Editing a nanobody against a DUF1902 domain-containing protein

The target was a DUF1902 domain-containing protein from Gammaproteobacteria.

Target sequence: MKKTFNLDHPKIKVPRVVDSVKHEIRKFLKKERKKPLPSDTKYWGFDCRCGQSEEAAAVVELPLLMETIDDLVANNVMTIYVEITAKAVKVEDSPR

Starting nanobody, numbered sequentially along the chain: QVQLVESGGGSAQPGGSLRLSCAVSGSTSGIGIVGWFRQAPGKQRELVARISISVGIINYADSVKGRFTISRDNGWNTVYLQSNSLKPEDSAVYYCNVLQIDKELDFSYSYWGQGTQVTVSS

This is the structural model for those sequences.
């Protein structure tokens, strides 16, 4: 997923638009996790970037993405870029 | 396990200041968000301030903007809340909170301290 969300909607309040953004992200993750694992793969991992634009986006760990969106909204950011790239995490490359 | 110990609470007069500290210890790798919440009697726990470490943004509750400042030391073993221009409505138990990432499970754990009481005279 590489998508810019506009939170400034003429008919829908910002908290409700934010809920729909989070729902779309959850749907994307669910779809990606259902894909068959390649034979050398332990699990599907995800690299995330998030920010007010593609240029300003920073690396964010997936488990913190939703709180990061909330914090951007609290800082009056009305356009949120979300980048989520699925990666095959291999047996030898398990993090730690 | 992450352990959190708050300190620096106590009594203040209106317009006074307190500096709250949260000592963070244990298995501290993967901490991505640190912050402060508070709970007054009969109310739900509410966010006061938090730092998203990787993105470098800070979220303040509207009720404390311009009066409270969250920070952490360079070793990030201590999280601070500088609480200025205190009001009676700031009286609450203040809790330190940490979100720690488990990259293997693609999951985060939330840890809470025991709380420190802040009481501002009416």
């Amino acid at each position: 997923m590489k998508k810019t969300f506009n939170l400034d909607h003429p008919k829908i309040k910002v908290p409700r638009v934010v809920d729909s953004v989070k729902h779309e992200i959850r749907k994307f993750l669910k779809k990606e996790r259902k894909k068959p694992l390649p034979s050398d793969t332990k699990y599907w991992g995800f690299d995330c970037r998030c920010g007010q634009s593609e240029e300003a986006a920073a690396v964010v760990e997936l488990p913190l993405l939703m709180e990061t969106i909330d914090d951007l909204v609290a800082n009056n950011v009305m356009t949120i870029y979300v980048e989520i790239t699925a990666k095959a995490v291999k047996v030898e490359d398990s993090p730690r | 396990q992450v352990q959190l110990v708050e300190s620096g609470g106590g009594s203040a007069q209106p317009g006074g200041s307190l500096r709250l500290s949260c000592a963070v210890s244990g298995s501290t790798s993967g901490i991505g968000i640190v912050g402060w919440f508070r709970q007054a009697p009969g109310k739900q726990r509410e966010l006061v301030a938090r730092i998203s470490i990787s993105v470098g943004i800070i979220n303040y509750a509207d009720s404390v903007k311009g009066r409270f400042t969250i920070s952490r030391d360079n070793g990030w073993n201590t999280v601070y809340l500088q609480s200025n221009s205190l009001k009676p409505e700031d009286s609450a138990v203040y809790y330190c909170n940490v979100l720690q990432i488990d990259k293997e499970l693609d999951f985060s754990y939330s840890y809470w301290g025991q709380g420190t009481q802040v009481t501002v005279s009416s």

All structures and changes in binding described here were computed predictions, and none was measured in the lab.

Trial 1 tested Ser54→Tyr in the nanobody's CDR2, and predicted binding was weaker than for the starting design, the first baseline. The serine had hydrogen-bonded to the backbone of Val59 in a target loop. The much larger tyrosine may have been unable to keep that bond, but the variant could not be placed reliably on the target. The baseline stayed.

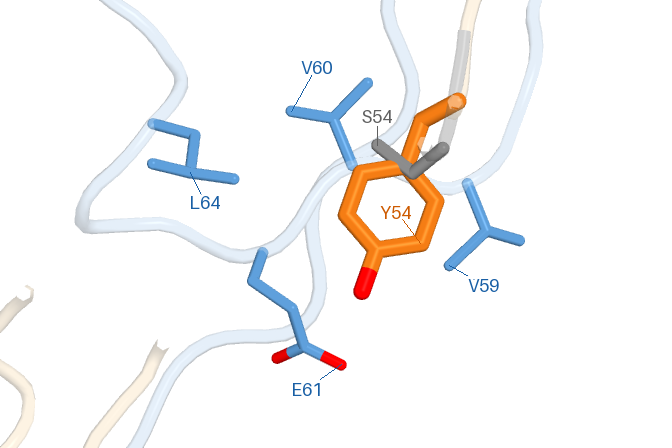
Ser54→Tyr beside target Val59, Val60, Glu61 and Leu64, with the old side chain in gray, the new one in orange and the target's residues in blue. The close-ups each come from a single predicted structure, whose polar contacts are dashed; the discussion ignores those that don't recur across predictions.

In trial 2, Ile57→His, also in CDR2, came out behind in the prediction and was dropped. The isoleucine had rested against Asp71 and Leu72 on a target helix. A flat, polar ring was probably a poorer partner for that leucine, though the variant's position was too uncertain to tell.

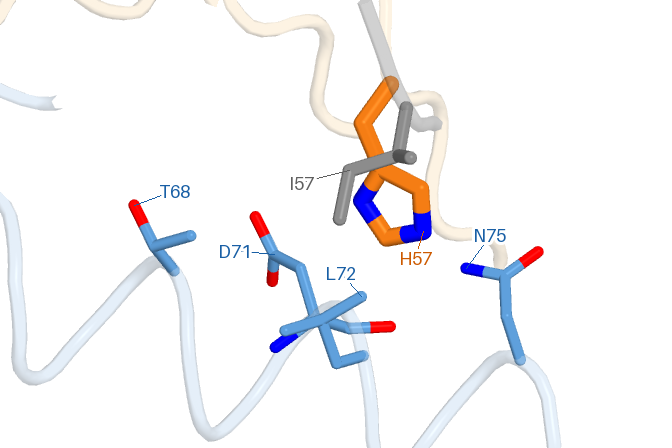
Ile57→His laid onto the earlier design's pose, near target Thr68, Asp71, Leu72 and Asn75.

Trial 3, Gly32→Ile in CDR1, was predicted to bind worse and was not kept. The glycine had only grazed target Leu64, and the variant gave no dependable model of the complex. A branched side chain may have crowded the site or denied the loop a backbone shape open to glycine.

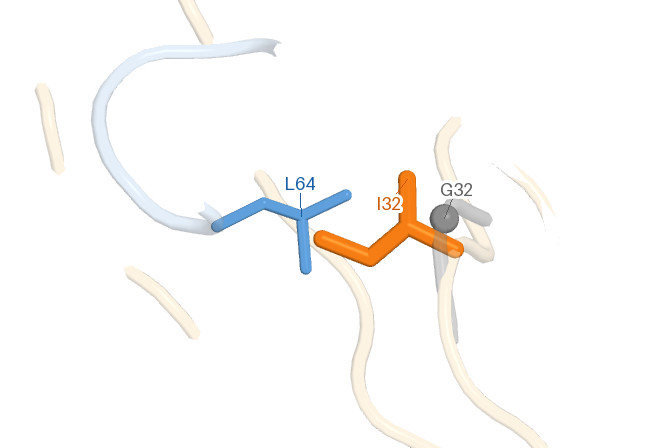
Gly32→Ile next to target Leu64.

Trial 4 combined Ile33→Leu + Ser52→Asn and came out far ahead in the prediction. In CDR1, Leu33 lay against target Leu64 and Glu67 just as the isoleucine had. In CDR2, Ser52 had scarcely reached the target's Thr68 and Asp71, whereas Asn52 hydrogen-bonded to both and also leaned on Asp71. An amide that is longer than serine, and can both donate and accept hydrogen bonds, plausibly suited this polar patch of helix.

Nearby, the binder's Ser54, Ile57 and Lys103 gained packing with target Val60, Asn75 and Glu61, respectively. Binder Leu99 lost touch with target Glu67, and binder Asp106 lost its salt bridge to target Arg33. Neither edit was tested alone, so the credit belonged to the pair, which became the baseline.

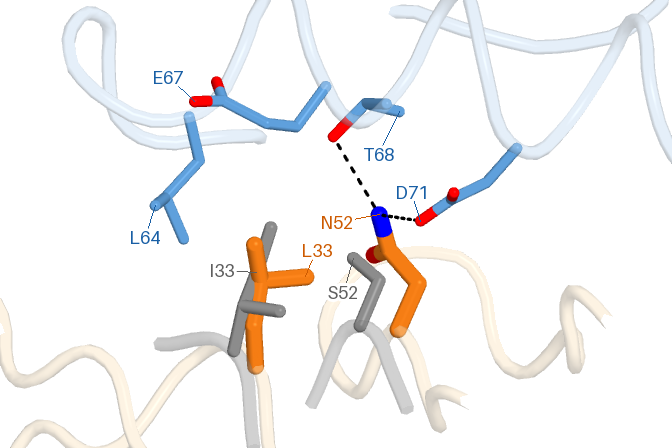
Ile33→Leu + Ser52→Asn with target Leu64, Glu67, Thr68 and Asp71.

Val55→Gly + Ser108→Arg, in trial 5, was expected to reduce affinity sharply, and both edits were discarded. Val55 in CDR2 had sat against target Thr68, while Ser108 in CDR3 had only brushed target Pro63. Glycine removed a packing side chain and arginine added a long, charged one. With no reliable arrangement of the complex, their effects could not be separated.

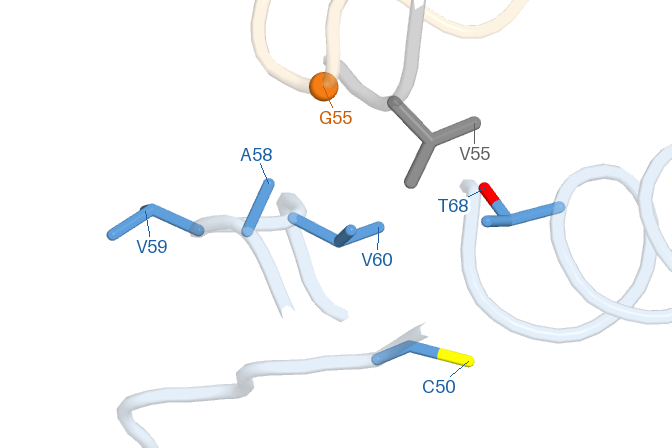
Val55→Gly, one edit of the pair, near target Ala58, Val59, Val60 and Thr68.

Trial 6 made Phe107→Lys in CDR3 and left predicted binding essentially unchanged. Both side chains made only glancing contact with target Pro63, which probably explained why so different a residue was tolerated. The salt bridge from binder Asp106 to target Arg33 returned without evident benefit, and the edit was not carried forward.

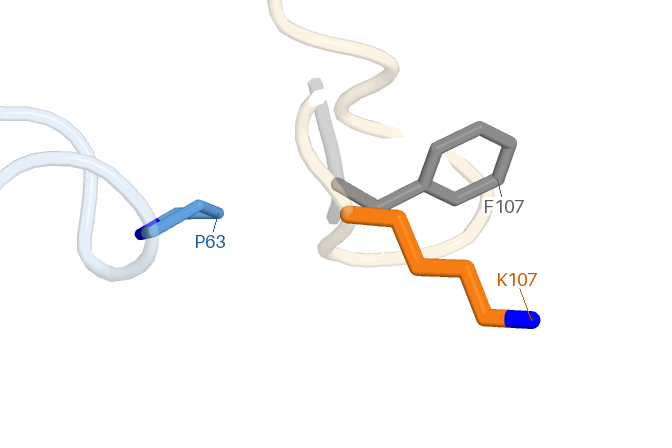
Phe107→Lys beside target Pro63.

Trial 7 repeated Ser54→Tyr, now on the baseline carrying Leu33 and Asn52, and the variant was predicted to bind better. Here the serine had packed only against target Val60, while the tyrosine spread across Val60, Glu61 and Leu64. Its broad ring appeared to suit the nonpolar side chains of this loop. Binder Asn59 gained a hydrogen bond to the backbone of target Asp71, and binder Ser108 met target Leu64. Some packing was lost, between binder Arg50 and target Glu67 and from binder Ile57 and Asn59 to Asp71.

The tyrosine joined the baseline. Since the same edit had fallen behind in trial 1, its value depended on the edits at 33 and 52, perhaps because they had changed how CDR2 sat on the target.

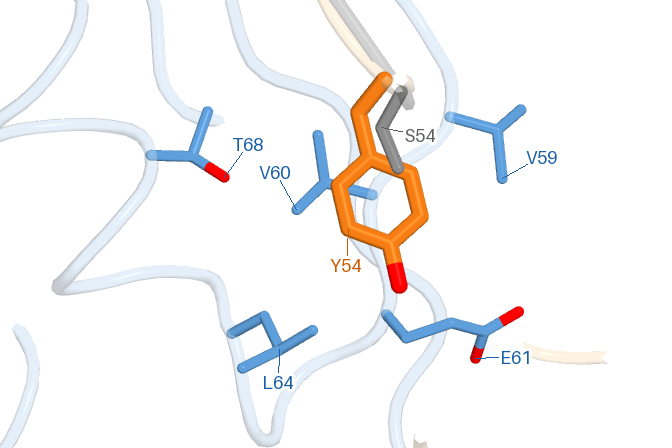
Ser54→Tyr among target Val59, Val60, Glu61, Leu64 and Thr68.

With Ile101→Met in CDR3, trial 8 gave much weaker predicted binding. The isoleucine had contacted Glu61, Pro63 and Leu64 in the target loop, and methionine kept the first two but missed Leu64. A flexible, unbranched chain seemed to fit this spot less well than one branched close to the backbone. The baseline kept its isoleucine.

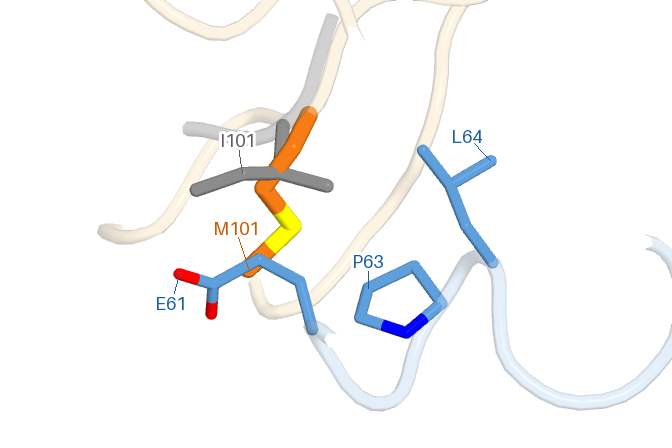
Ile101→Met with target Glu61, Pro63 and Leu64.

Trial 9, Leu33→Thr, fell far behind in the prediction and was set aside. The leucine had lain against target Leu64 and Glu67. Threonine is shorter and more polar and may have left that space poorly filled, although the model did not settle on a placement that could show it.

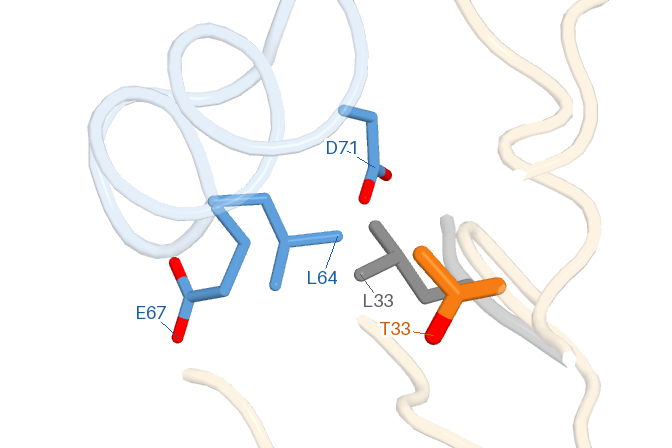
Leu33→Thr near target Leu64, Glu67 and Asp71.

In trial 10, Leu33→Phe was predicted to bind far worse, so the leucine stayed. Phenylalanine touched the same target residues, Leu64 and Glu67, but binder Asn59 lost its hydrogen bond to the backbone of target Asp71. The rigid ring may have nudged CDR2 away from the helix, though that small change in contacts hardly accounted for so large a drop.

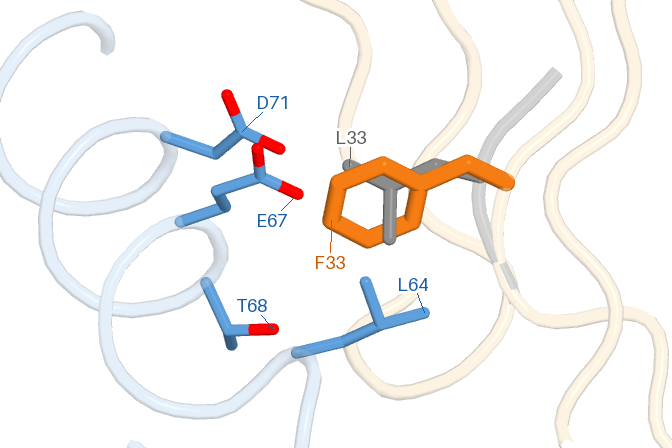
Leu33→Phe with target Leu64, Glu67, Thr68 and Asp71.

Trial 11 introduced Tyr54→Trp, which was expected to reduce affinity greatly and was not adopted. Tryptophan covered target Val60, Glu61 and Leu64 as tyrosine had, and binder Ile57 even regained contact with target Asp71. The contacts did not explain the result. The larger ring or the missing hydroxyl could have mattered.

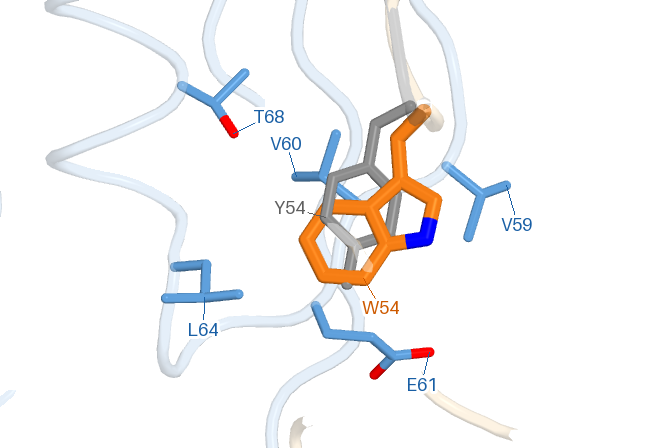
Tyr54→Trp beside target Val59, Val60, Glu61, Leu64 and Thr68.

Tyr54→Phe + Ile101→His, in trial 12, came out far behind in the prediction, and neither edit was retained. Phe54 preserved the tyrosine's packing on target Val60, Glu61 and Leu64. His101 hydrogen-bonded to target Glu61 and still lay against it and Pro63 but, like methionine, lost Leu64. That shared loss was a possible cause, yet removal of the tyrosine hydroxyl could not be excluded.

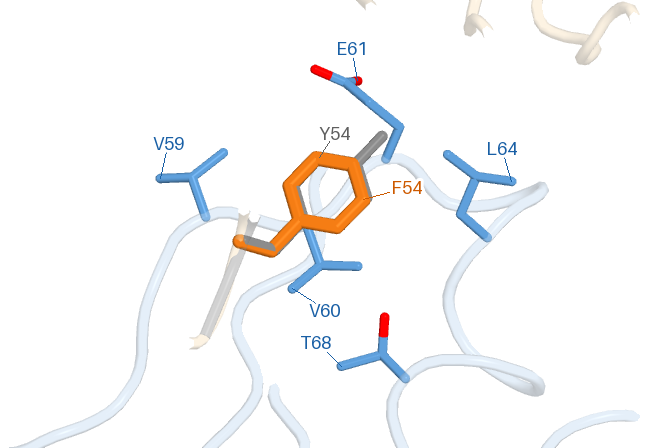
Tyr54→Phe, one edit of the pair, with target Val59, Val60, Glu61, Leu64 and Thr68.

For Val55→Tyr in trial 13, predicted binding was much weaker, and the baseline did not change. By this stage the valine nestled against both Thr68 and Leu72 on the target helix. Tyrosine was probably too large for that space, but there was no trustworthy model of the complex to check.

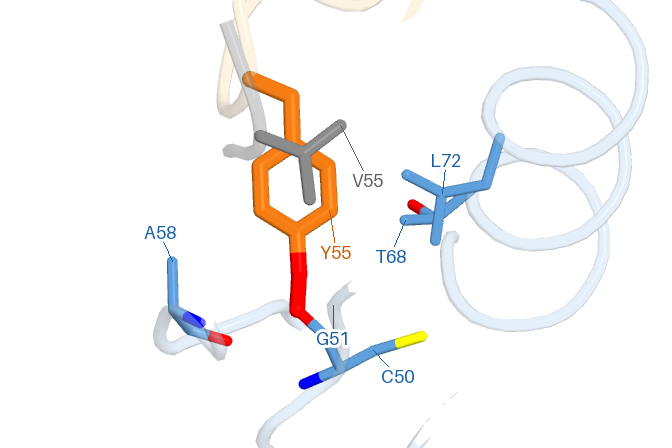
Val55→Tyr near target Cys50, Ala58, Thr68 and Leu72.

Trial 14 paired Leu33→Trp + Glu104→Tyr, a combination that was predicted to bind much worse and was dropped. Leu33 had packed against target Leu64 and Glu67, while Glu104 in CDR3 had been at the very edge of contact with target Tyr43. The variant's placement was uncertain. Crowding by tryptophan would agree with the phenylalanine result at 33, but either edit could have been responsible.

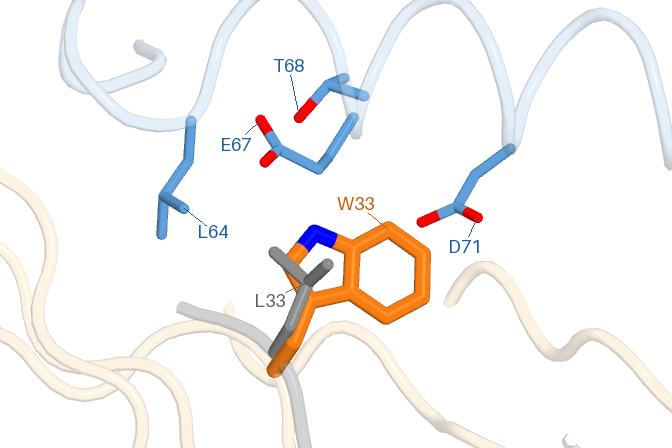
Leu33→Trp laid onto the earlier design's pose, with target Leu64, Glu67, Thr68 and Asp71.

In trial 15, Ile101→Val was expected to enhance affinity greatly. Although a methyl group smaller, valine kept the contacts with target Glu61, Pro63 and Leu64. Binder Ile57 regained its packing on target Asp71, while binder Leu33 lost touch with target Leu64. These shifts alone did not explain the size of the gain. Taken with methionine and histidine, the result suggested a tight site suited to a short, branched, nonpolar side chain. Val101 entered the baseline.

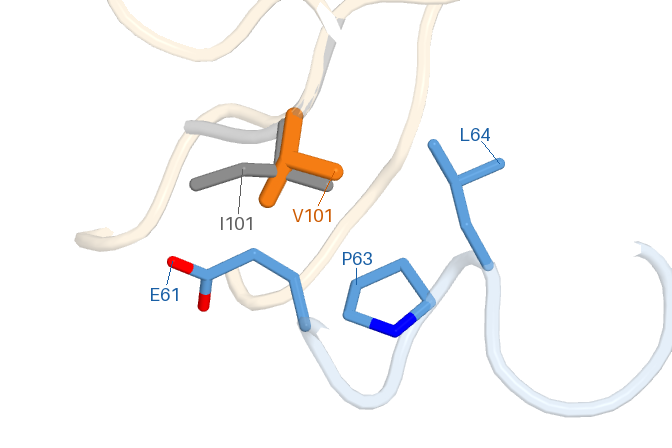
Ile101→Val against target Glu61, Pro63 and Leu64.

Trial 16, Leu33→Tyr, came out behind in the prediction. Where the leucine now touched only target Glu67, tyrosine packed against Leu64, Glu67 and Asp71, and hydrogen-bonded to Asp71 and to the backbone of Glu67 and Thr68. Binder Arg50 traded its salt bridge with target Asp71 for one with Glu67, and binder Asn59 gained a hydrogen bond to Asp71. However, binder Asn52 stopped packing on Asp71, and the backbone of binder Ile58 lost its hydrogen bond to target Asn75. The ring seemed to make its contacts at the expense of CDR2's fit along the helix, and it was not kept.

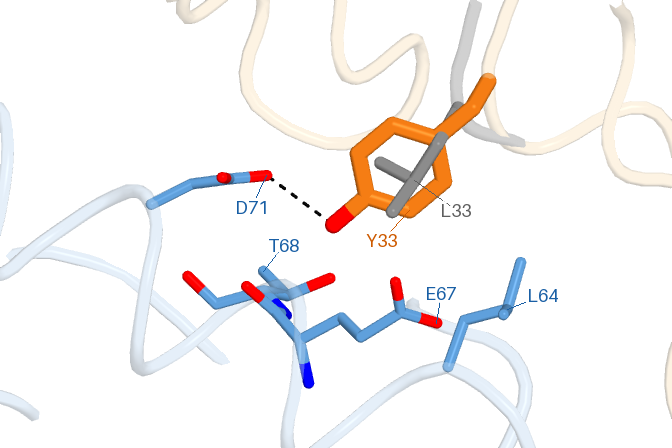
Leu33→Tyr among target Leu64, Glu67, Thr68 and Asp71.

Val55→Ala, in trial 17, was predicted to bind far worse, and the valine remained. Alanine still touched target Leu72 but no longer reached Thr68. Together with the tyrosine result, this suggested that the position needed enough bulk to span both helix residues and little more.

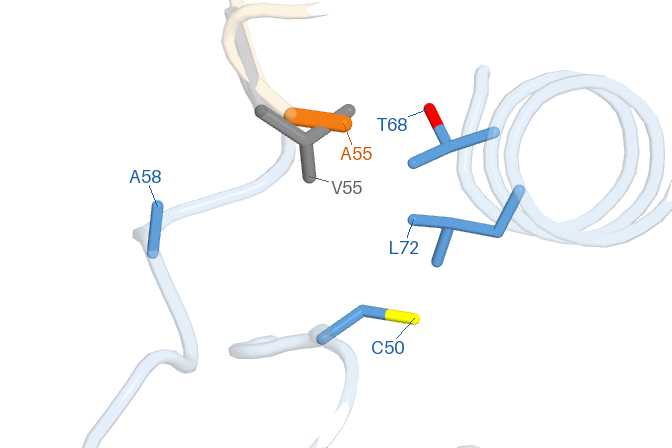
Val55→Ala near target Cys50, Ala58, Thr68 and Leu72.

Trial 18 tested Asn52→Leu, and predicted binding was far weaker. Leucine is similar in size and packed against target Leu64, Thr68 and Asp71, but it could not make the asparagine's hydrogen bonds to Thr68 and Asp71. Binder Val55 shifted from target Leu72 to Ala58, and binder Ile57 lost target Asn75. Binder Asn59 exchanged its bond to the Asp71 backbone for a side-chain bond and packing. Covering a carboxylate with a nonpolar group, in place of a hydrogen-bond partner, was a likely cost. The edit was discarded.

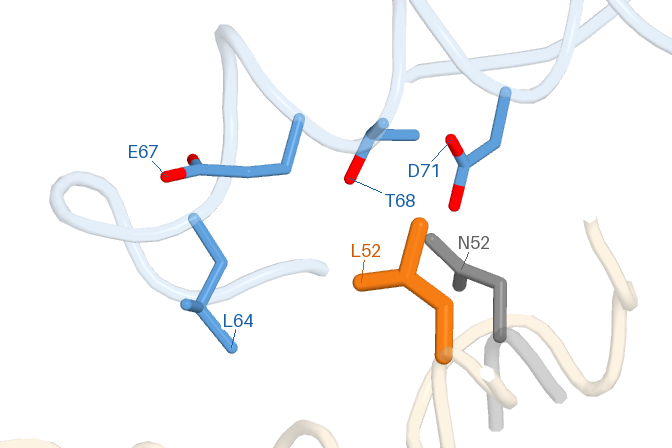
Asn52→Leu with target Leu64, Glu67, Thr68 and Asp71.

The best design overall was the baseline set in trial 15, carrying Ile33→Leu + Ser52→Asn + Ser54→Tyr + Ile101→Val. It was predicted to bind far better than the starting nanobody, and its interface was modelled with confidence.

Final sequence: QVQLVESGGGSAQPGGSLRLSCAVSGSTSGIGLVGWFRQAPGKQRELVARINIYVGIINYADSVKGRFTISRDNGWNTVYLQSNSLKPEDSAVYYCNVLQVDKELDFSYSYWGQGTQVTVSS

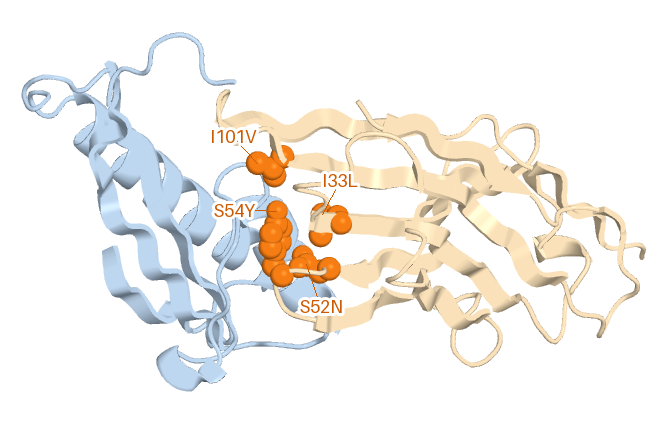
The whole final complex, with the target in pale blue, the binder in pale orange and the side chains that differ from the start as orange spheres.

The predictions favored a binder that fitted two adjoining parts of the target. Along the helix from Glu67 to Asn75, they favored a hydrogen-bonding asparagine at binder position 52, facing target Thr68 and Asp71. Around it they favored modest aliphatic side chains: Leu33 against target Glu67, Val55 against Thr68 and Leu72, and Ile57 against Asp71, Leu72 and Asn75. On the target loop from Val60 to Leu64, they favored a compact, branched valine at binder position 101 and, once Leu33 and Asn52 were present, tyrosine at 54.

The final model also held salt bridges from binder Arg50, Lys103 and Asp106 to target Asp71, Glu61 and Arg33, respectively. Binder Ile58 and Asn59 hydrogen-bonded to target Asn75, and binder Leu99 lay against target Leu64. None of these binder residues was edited, so their importance remained untested.

The predictions disfavored isoleucine at binder position 32, threonine or aromatic rings at 33, leucine at 52, tryptophan at 54, alanine or tyrosine at 55, histidine at 57 and methionine at 101. Added bulk and added contacts were no guarantee of stronger predicted binding, which seemed to depend on side chains sized to their sites and on keeping a polar partner for the target's Thr68 and Asp71.